Designing a nanobody against a Cro/CI family transcriptional regulator

A tryptophan, set in a loop between a glutamate and a lysine, is the landmark of this site on a Cro/CI family transcriptional regulator. Nearby helices add a mix of hydrophobic and charged side chains.

Target sequence: MLRKLIPQNAIARYIGVTPQAVNLWFSKNSVPSRFVLRVCELVEWKVTPHGLRPDLYPYPEDGIPDSLRKSNGITRD

Starting nanobody: QWQLVESGGGLVQAGGSLRLSCTASGFTLSNYAVGWYRQTAGNEREWVAFINRRGIIVYADSVKGRFTISRDNAKNTVYLQMNSLKPEDTAVYYCAATTMRRNSDDEYWGQGTPVTVSS

Co-folded model of the target and the binder:
Amino acid sequence: MLRKLIPQNAIARYIGVTPQAVNLWFSKNSVPSRFVLRVCELVEWKVTPHGLRPDLYPYPEDGIPDSLRKSNGITRD
Amino acid sequence: QWQLVESGGGLVQAGGSLRLSCTASGFTLSNYAVGWYRQTAGNEREWVAFINRRGIIVYADSVKGRFTISRDNAKNTVYLQMNSLKPEDTAVYYCAATTMRRNSDDEYWGQGTPVTVSS
């Protein structure tokens, strides 16, 4: 689940859909394939493509930009 | 030691403008995504605007075209420029910062700054 501060309403406006559609996507892990990367972009890969659609992105770092993959292999805060 | 502090609220006539500031102390705000929210008495807090660290900006439909969010990293501050204000914009405005790092759930909220728009 995304955090309260990353409101599903912001995702809805960024994608161009209703907040109800976004809520359904996250409750059922059903983000449409064409929007997965855009959602991840907005939240700066805090949620990954694998986390949203493991059926489409079967490995944990699938769909993550190469620069973030190296960082993601070593926790950095 | 950490704080977010909103400022710039006040009383303004309909059609007027205000600029809200959200300044962080004790941490570096450029490492966080920032959202503006507002709340009227008896209602749930309403999201207004969002800016991530890469500069992607999103607005609620009710404010799009009238409000502008911006970030000044040198001043450790995020702004909300509110133009063409309406009485329905009357609320307490809050800024909030959240980390975008996957292994952290840090979030910070300000105390709020009241805005009143008179007709």

All structures and binding effects here are computed, not measured, and may be mistaken. Numbering runs sequentially along each chain, without an antibody scheme. Every mutation is in the binder, in its framework or its CDR loops, and each candidate is built from the running best and compared with it.

Is the effect of N103Q/S104E on affinity positive, negative, or null? Null, by prediction, so the starting design remains the running best. In CDR3, Asn103 hydrogen bonds to target Thr75, while Gln103 finds no lasting partner. Glu104 keeps the bond that Ser104 makes to target Lys46, plausibly because it uses the binder's backbone.

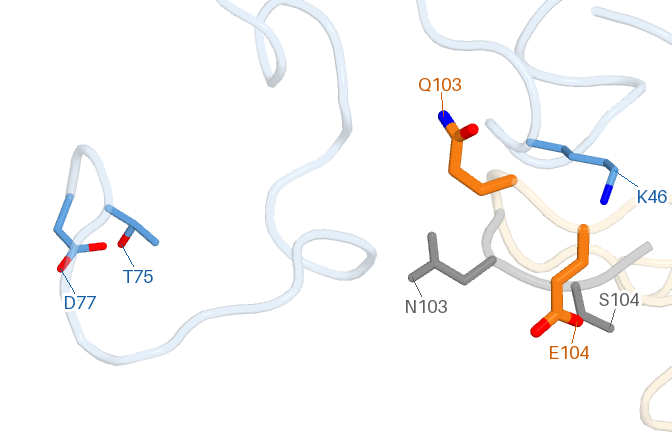
N103Q/S104E, with old side chains in gray, new ones in orange, and target Lys46, Thr75 and Asp77 in blue. These views use one predicted model apiece and draw its polar contacts as dashes; only those that persist from model to model count as bonds in the text.

Does I56M/D105W improve recognition of the target? No, predicted recognition worsens. Ile56 in CDR2 rests against target Tyr14, Glu41 and Leu42, while Asp105 in CDR3 only grazes target Lys46. The candidate cannot be placed reliably on the target, so contacts cannot tell us whether the flexible methionine or the bulky tryptophan is responsible.

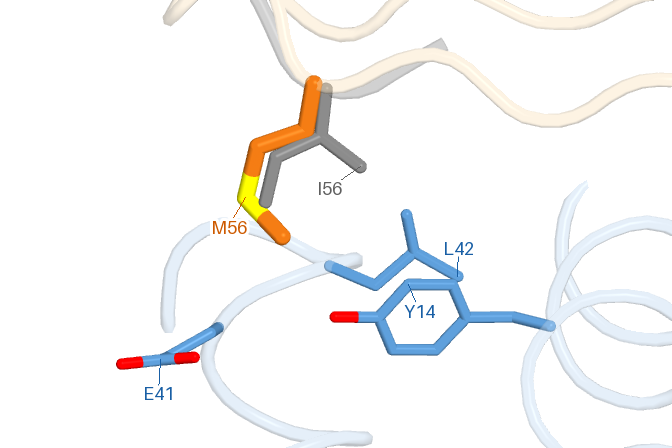
I56M beside target Tyr14, Glu41 and Leu42.

What would you expect M100F to do to the strength of binding? It is predicted to weaken it. Met100 in CDR3 lies against target Val43 and Glu44, and the ring also reaches Ile6 and Lys46. However, binder Arg101 loses its salt bridge to target Asp77, and binder Arg102 leaves target Trp45. In this setting, fitting the ring may cost the loop more than it gains.

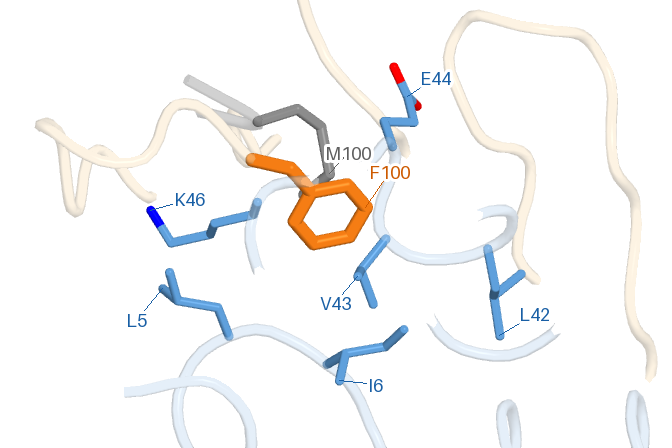
M100F among target Ile6, Val43, Glu44 and Lys46.

True or false: the V58F/M100Y candidate binds less tightly than the running best. True, and the predicted loss is large. Framework Val58 nestles against target Ala10, Arg13 and Tyr14, while Met100 meets target Val43 and Glu44. No trustworthy arrangement emerges with both replaced by rings. Crowding is plausible, but neither mutation can be singled out.

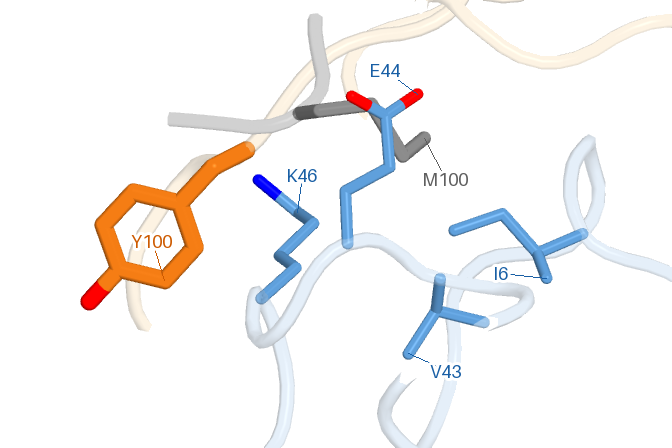
M100Y laid onto the earlier design's pose, with target Ile6, Val43, Glu44 and Lys46.

How would you rate N52Y/A96S as a modification to binding? Very harmful, according to the prediction. Asn52 in CDR2 hydrogen bonds to the backbone of target Glu41 and Leu42, whereas Ala96 in CDR3 has no persistent contact. The candidate's placement is uncertain, but tyrosine seems unlikely to reproduce the short amide's bonds.

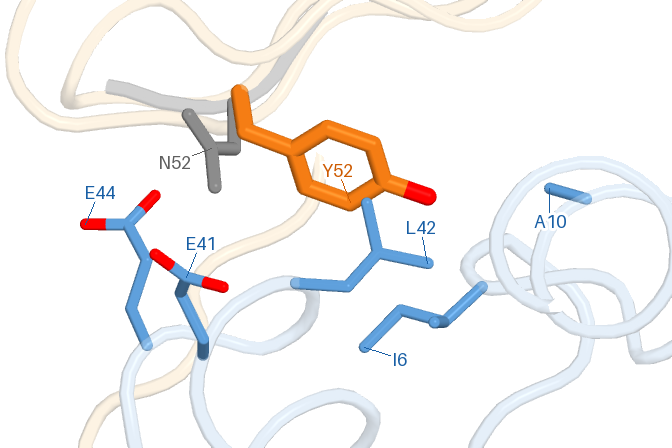
N52Y laid onto the earlier design's pose, with target Glu41, Leu42 and Glu44.

Does R102Y make the association with the target less stable? Yes, the modelled association becomes less stable. Arg102 stretches along target Trp45, Lys46, Thr48 and Asn72. A rigid, neutral ring may follow that surface less well, though the candidate yields no dependable structure to check this against.

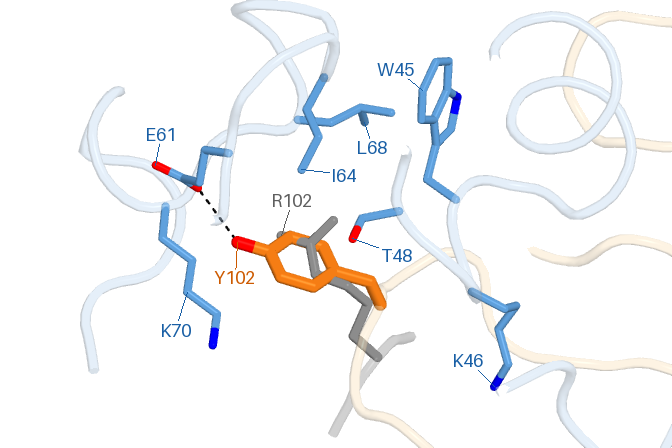
R102Y near target Trp45, Lys46 and Thr48.

Is the effect of N52F/R53G on affinity positive, negative, or null? Negative, as computed. Phe52 touches target Ile6, Ala10 and Leu42 but gives up the asparagine's hydrogen bonds. Next door, Arg53 holds target Glu44 through a salt bridge and a backbone hydrogen bond, whereas glycine hardly reaches it. Binder Phe50 also loses target Leu42. The new hydrophobic contacts apparently fail to repay these losses.

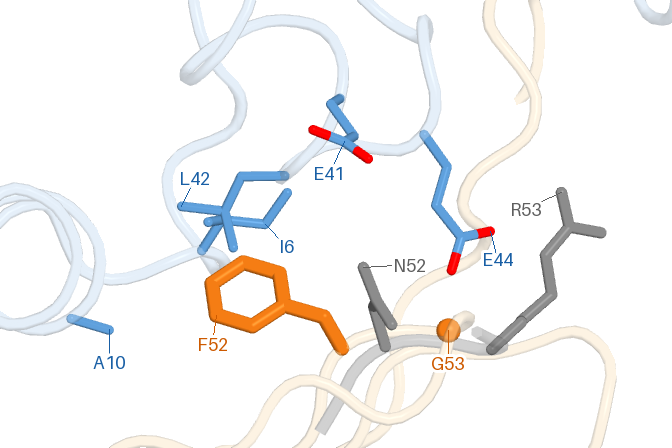
N52F/R53G with target Ile6, Ala10, Glu41, Leu42 and Glu44.

Does M100W/N103H confer better recognition of the target? No, recognition is expected to worsen. The mutations replace the methionine lying on target Val43 and Glu44 and the asparagine bonded to target Thr75. Tryptophan may be too bulky here, but where either new side chain settles is unresolved.

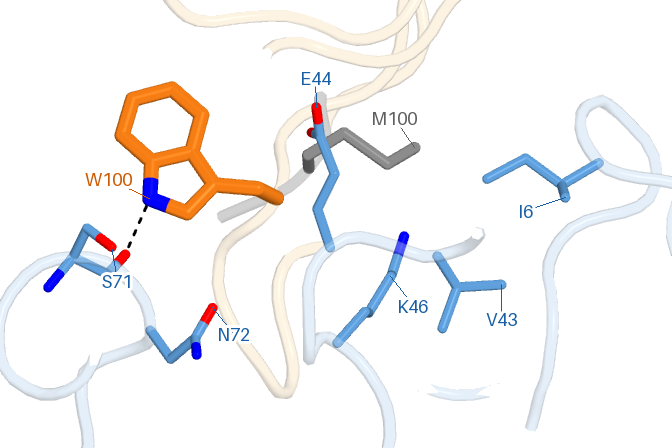
M100W near target Ile6, Val43, Glu44 and Lys46.

What, if anything, should T98Y/T99S do to binding strength? It is predicted to strengthen it, and this candidate becomes the running best. In CDR3, Tyr98 leans on target Leu5, as threonine does. Thr99 only brushes target Lys46, while Ser99 forms a backbone hydrogen bond to it. That bond may outweigh binder Arg102 losing target Trp45, though the two mutations' effects are not separated.

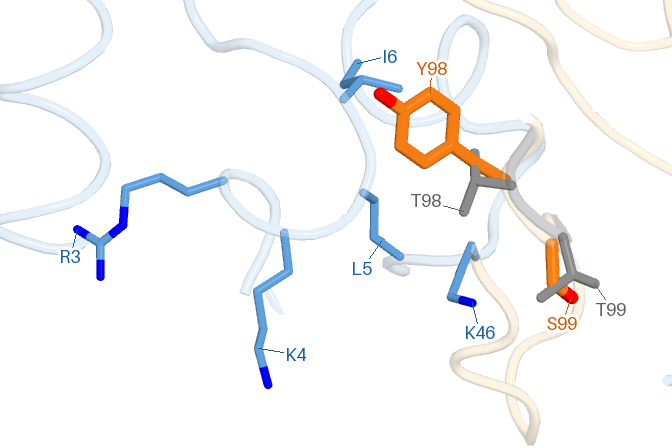
T98Y/T99S with target Leu5, Ile6 and Lys46.

True or false: N52M/R53N loosens binding relative to the running best. True, in the prediction. Met52 lies against target Leu42, Val43 and Glu44 but lacks the asparagine's hydrogen bond to the Leu42 backbone. Asn53 retains the backbone bond to target Glu44 without the arginine's salt bridge. Again, this stretch of the target seems to prefer specific polar partners.

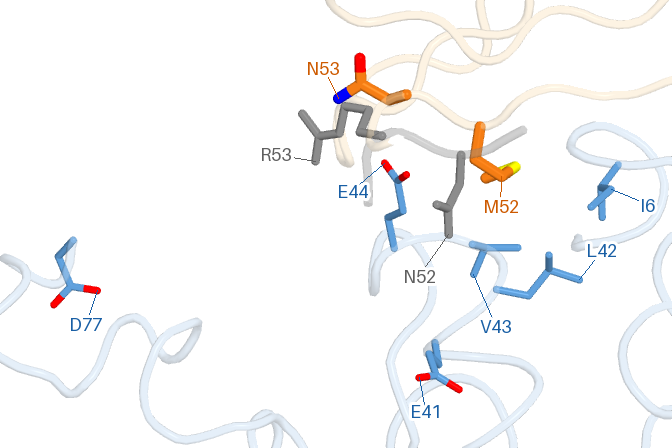
N52M/R53N beside target Leu42, Val43 and Glu44.

How does G35L rate as a change to binding? Beneficial, by prediction, and it joins Tyr98 and Ser99 in the running best. Gly35 in CDR1 has no side chain and no regular contact, while leucine reaches target Pro7. Binder Arg54 also picks up target Glu44. The leucine probably fills empty space beside the nonpolar proline ring.

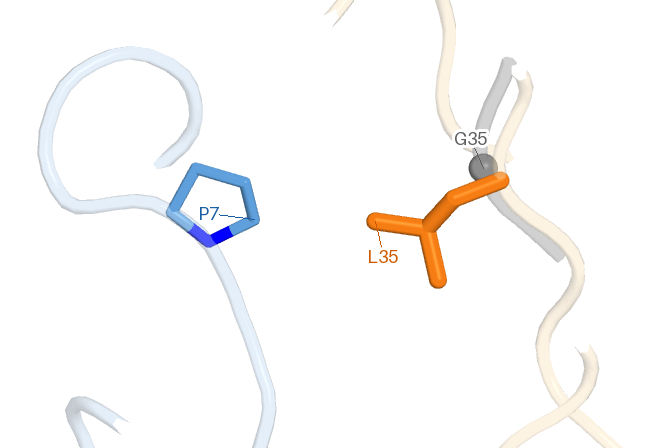
G35L next to target Pro7.

Does V58Q/R101N destabilize the association? Yes, its computed stability falls sharply. Gln58 still meets target Arg13 and Tyr14 but loses the valine's contact with Ala10, and binder Lys64 comes close to the like charge of target Arg13. Asn101 preserves the backbone bond to target Lys46. This suggests that a polar amide suits position 58 poorly, although removing the arginine could also matter.

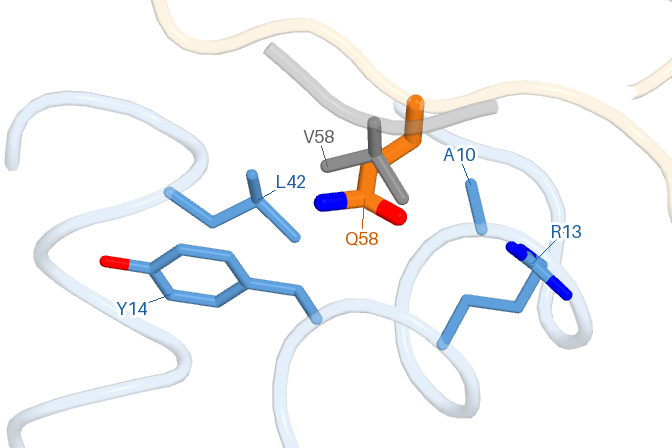
V58Q against target Ala10, Arg13 and Tyr14.

Is the effect of Y98T/M100F on affinity positive, negative, or null? Positive, as modelled, giving a running best with Leu35, Ser99 and Phe100. The restored Thr98 scarcely touches target Leu5. Phe100 now takes up that residue and target Lys46, besides the methionine's partners Val43 and Glu44, and binder Arg54 gains target Trp45. Since M100F alone fares worse in the starting design, context matters. Ser99 or Leu35 may help seat the ring, but no candidate isolates the cause.

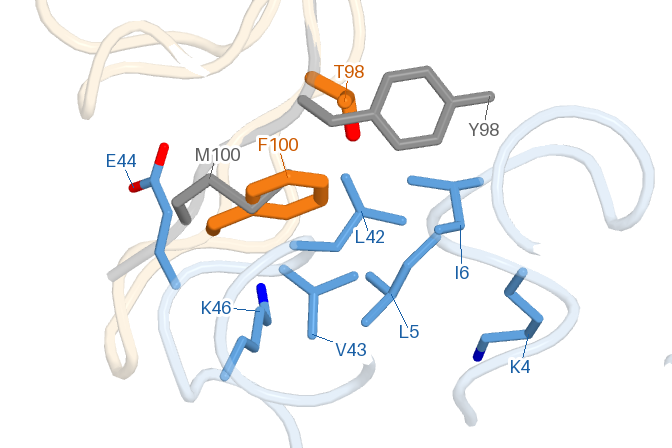
Y98T/M100F with target Leu5, Val43, Glu44 and Lys46.

Does R54N improve recognition of the target? No, predicted recognition is about the same, and Arg54 stays. This CDR2 arginine lies across target Glu44 and Trp45, whereas asparagine merely skims Glu44. Those contacts evidently contribute little, a reminder that touching the target need not mean holding it.

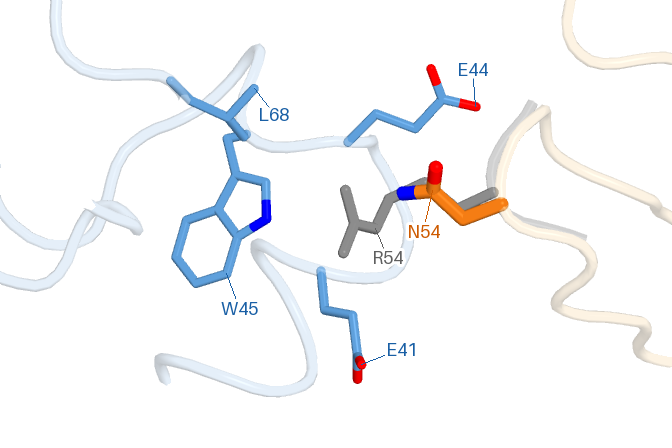
R54N near target Glu44 and Trp45.

What would you expect from N103D/S104D for binding strength? The prediction is little or no change, so neither is kept. Asn103 has no stable contact in the running best, and Asp103 sits near the like charge of target Asp77, seemingly at little cost. Asp104 maintains the backbone bond to target Lys46, just as serine and glutamate do.

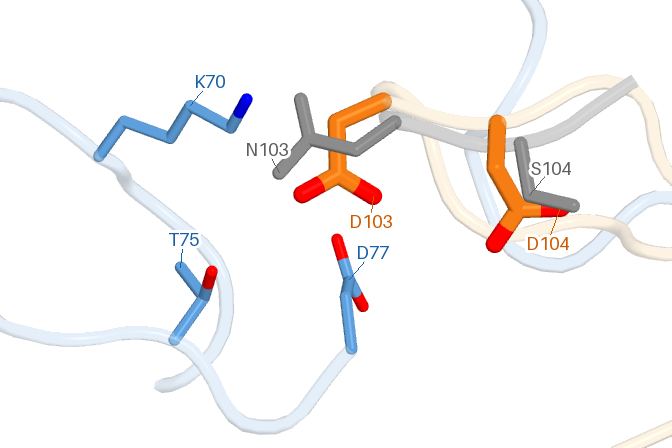
N103D/S104D with target Lys70, Thr75 and Asp77.

True or false: the F100V candidate binds less tightly than the running best. True, it is predicted to bind far less tightly. Phe100 spans target Leu5, Val43, Glu44 and Lys46, while valine reaches only Glu44. Binder Tyr37 also loses target Pro7, and binder Arg54 loses target Trp45. Hydrophobic character alone seems insufficient here, because the side chain also needs reach.

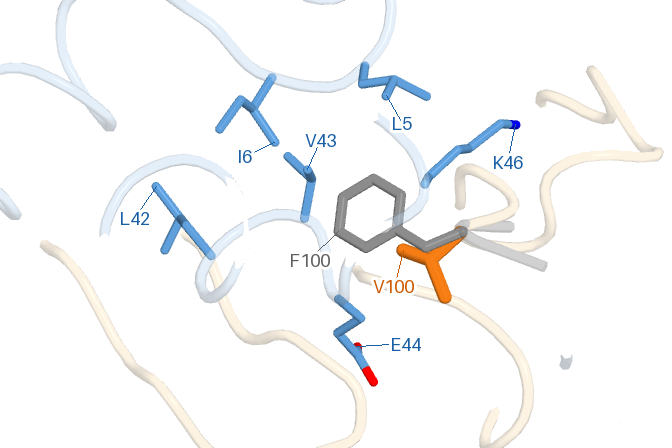
F100V among target Leu5, Val43, Glu44 and Lys46.

How would you rate V34T/R102Y for binding? Very harmful, as computed. Position 34 in CDR1 makes no sustained contact before or after. Arg102, which now hydrogen bonds to the backbone of target Leu68 and lies against Lys70, gives way to a tyrosine that meets target Thr48 and Ile64 and bonds to Glu61. The binder shifts, parting its Tyr37 from target Pro7 and its Trp47 from target Arg13. Tyrosine is suspect given its result alone, though Thr34 may disturb the nanobody's core.

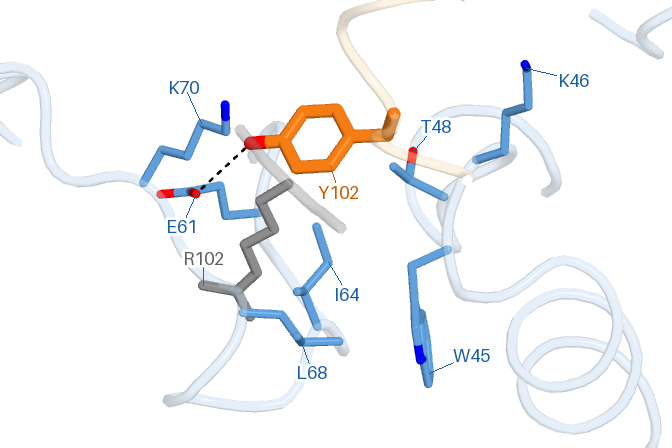
R102Y with the old binder laid onto the new pose, showing target Thr48, Glu61, Ile64, Leu68 and Lys70.

Does F50I/I56L make the association less stable? Yes, much less stable in the prediction. Phe50 in CDR2 presses on target Ile6 and Leu42, whereas isoleucine only grazes Ala10 and Leu42. Leu56 keeps the same target partners as Ile56, but binder Tyr37 and Arg54 lose contacts. The missing ring is the likelier cause, although neither mutation is tested alone.

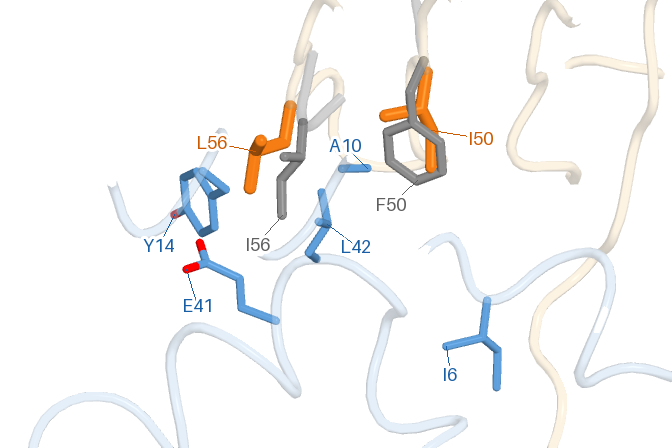
F50I/I56L with target Ile6, Ala10, Tyr14, Glu41 and Leu42.

The best design overall carries G35L/T99S/M100F and is predicted to bind far better than the start, with a confidently modelled interface.

Final sequence: QWQLVESGGGLVQAGGSLRLSCTASGFTLSNYAVLWYRQTAGNEREWVAFINRRGIIVYADSVKGRFTISRDNAKNTVYLQMNSLKPEDTAVYYCAATSFRRNSDDEYWGQGTPVTVSS

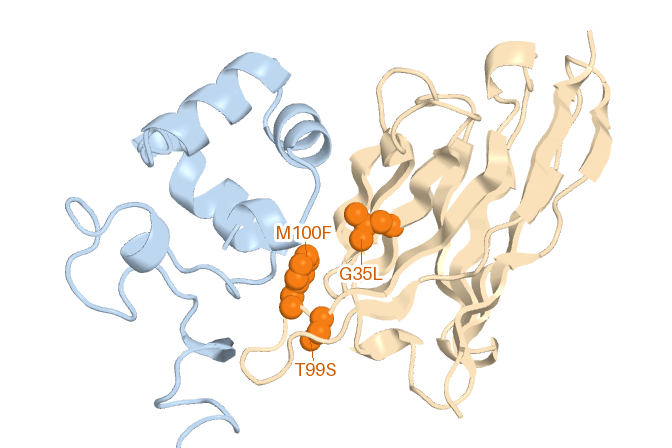
The whole final complex, with the target pale blue, the binder pale orange and the G35L/T99S/M100F side chains as orange spheres.

Against this target, the predictions favor hydrophobic cover for the stretch from Leu5 to Tyr14 and for Leu42. Binder Leu35, Tyr37 and Trp47 gather around target Pro7, the ring of binder Phe50 covers target Ile6 and Leu42, and the binder's compact, branched Ile56 and Val58 meet the helices. Position 100 needs reach, and phenylalanine serves well in the company of Leu35 and Ser99.

They also favor precise polar partners: a short amide at binder position 52 for the backbone of target Leu42, an arginine at 53 for target Glu44, and backbone bonds from 101 and 104 to target Lys46, which also pairs with binder Asp105. Arginine is preferred to tyrosine at 102, while 54, 103 and 104 tolerate some polar replacements.

The clearest things to avoid are valine at 100 and tyrosine at 102. With less certainty, since the mutations come in pairs, the predictions also discourage hydrophobic replacements for binder Asn52, removing the charge at 53 or the ring at 50, and putting larger or polar side chains at 58.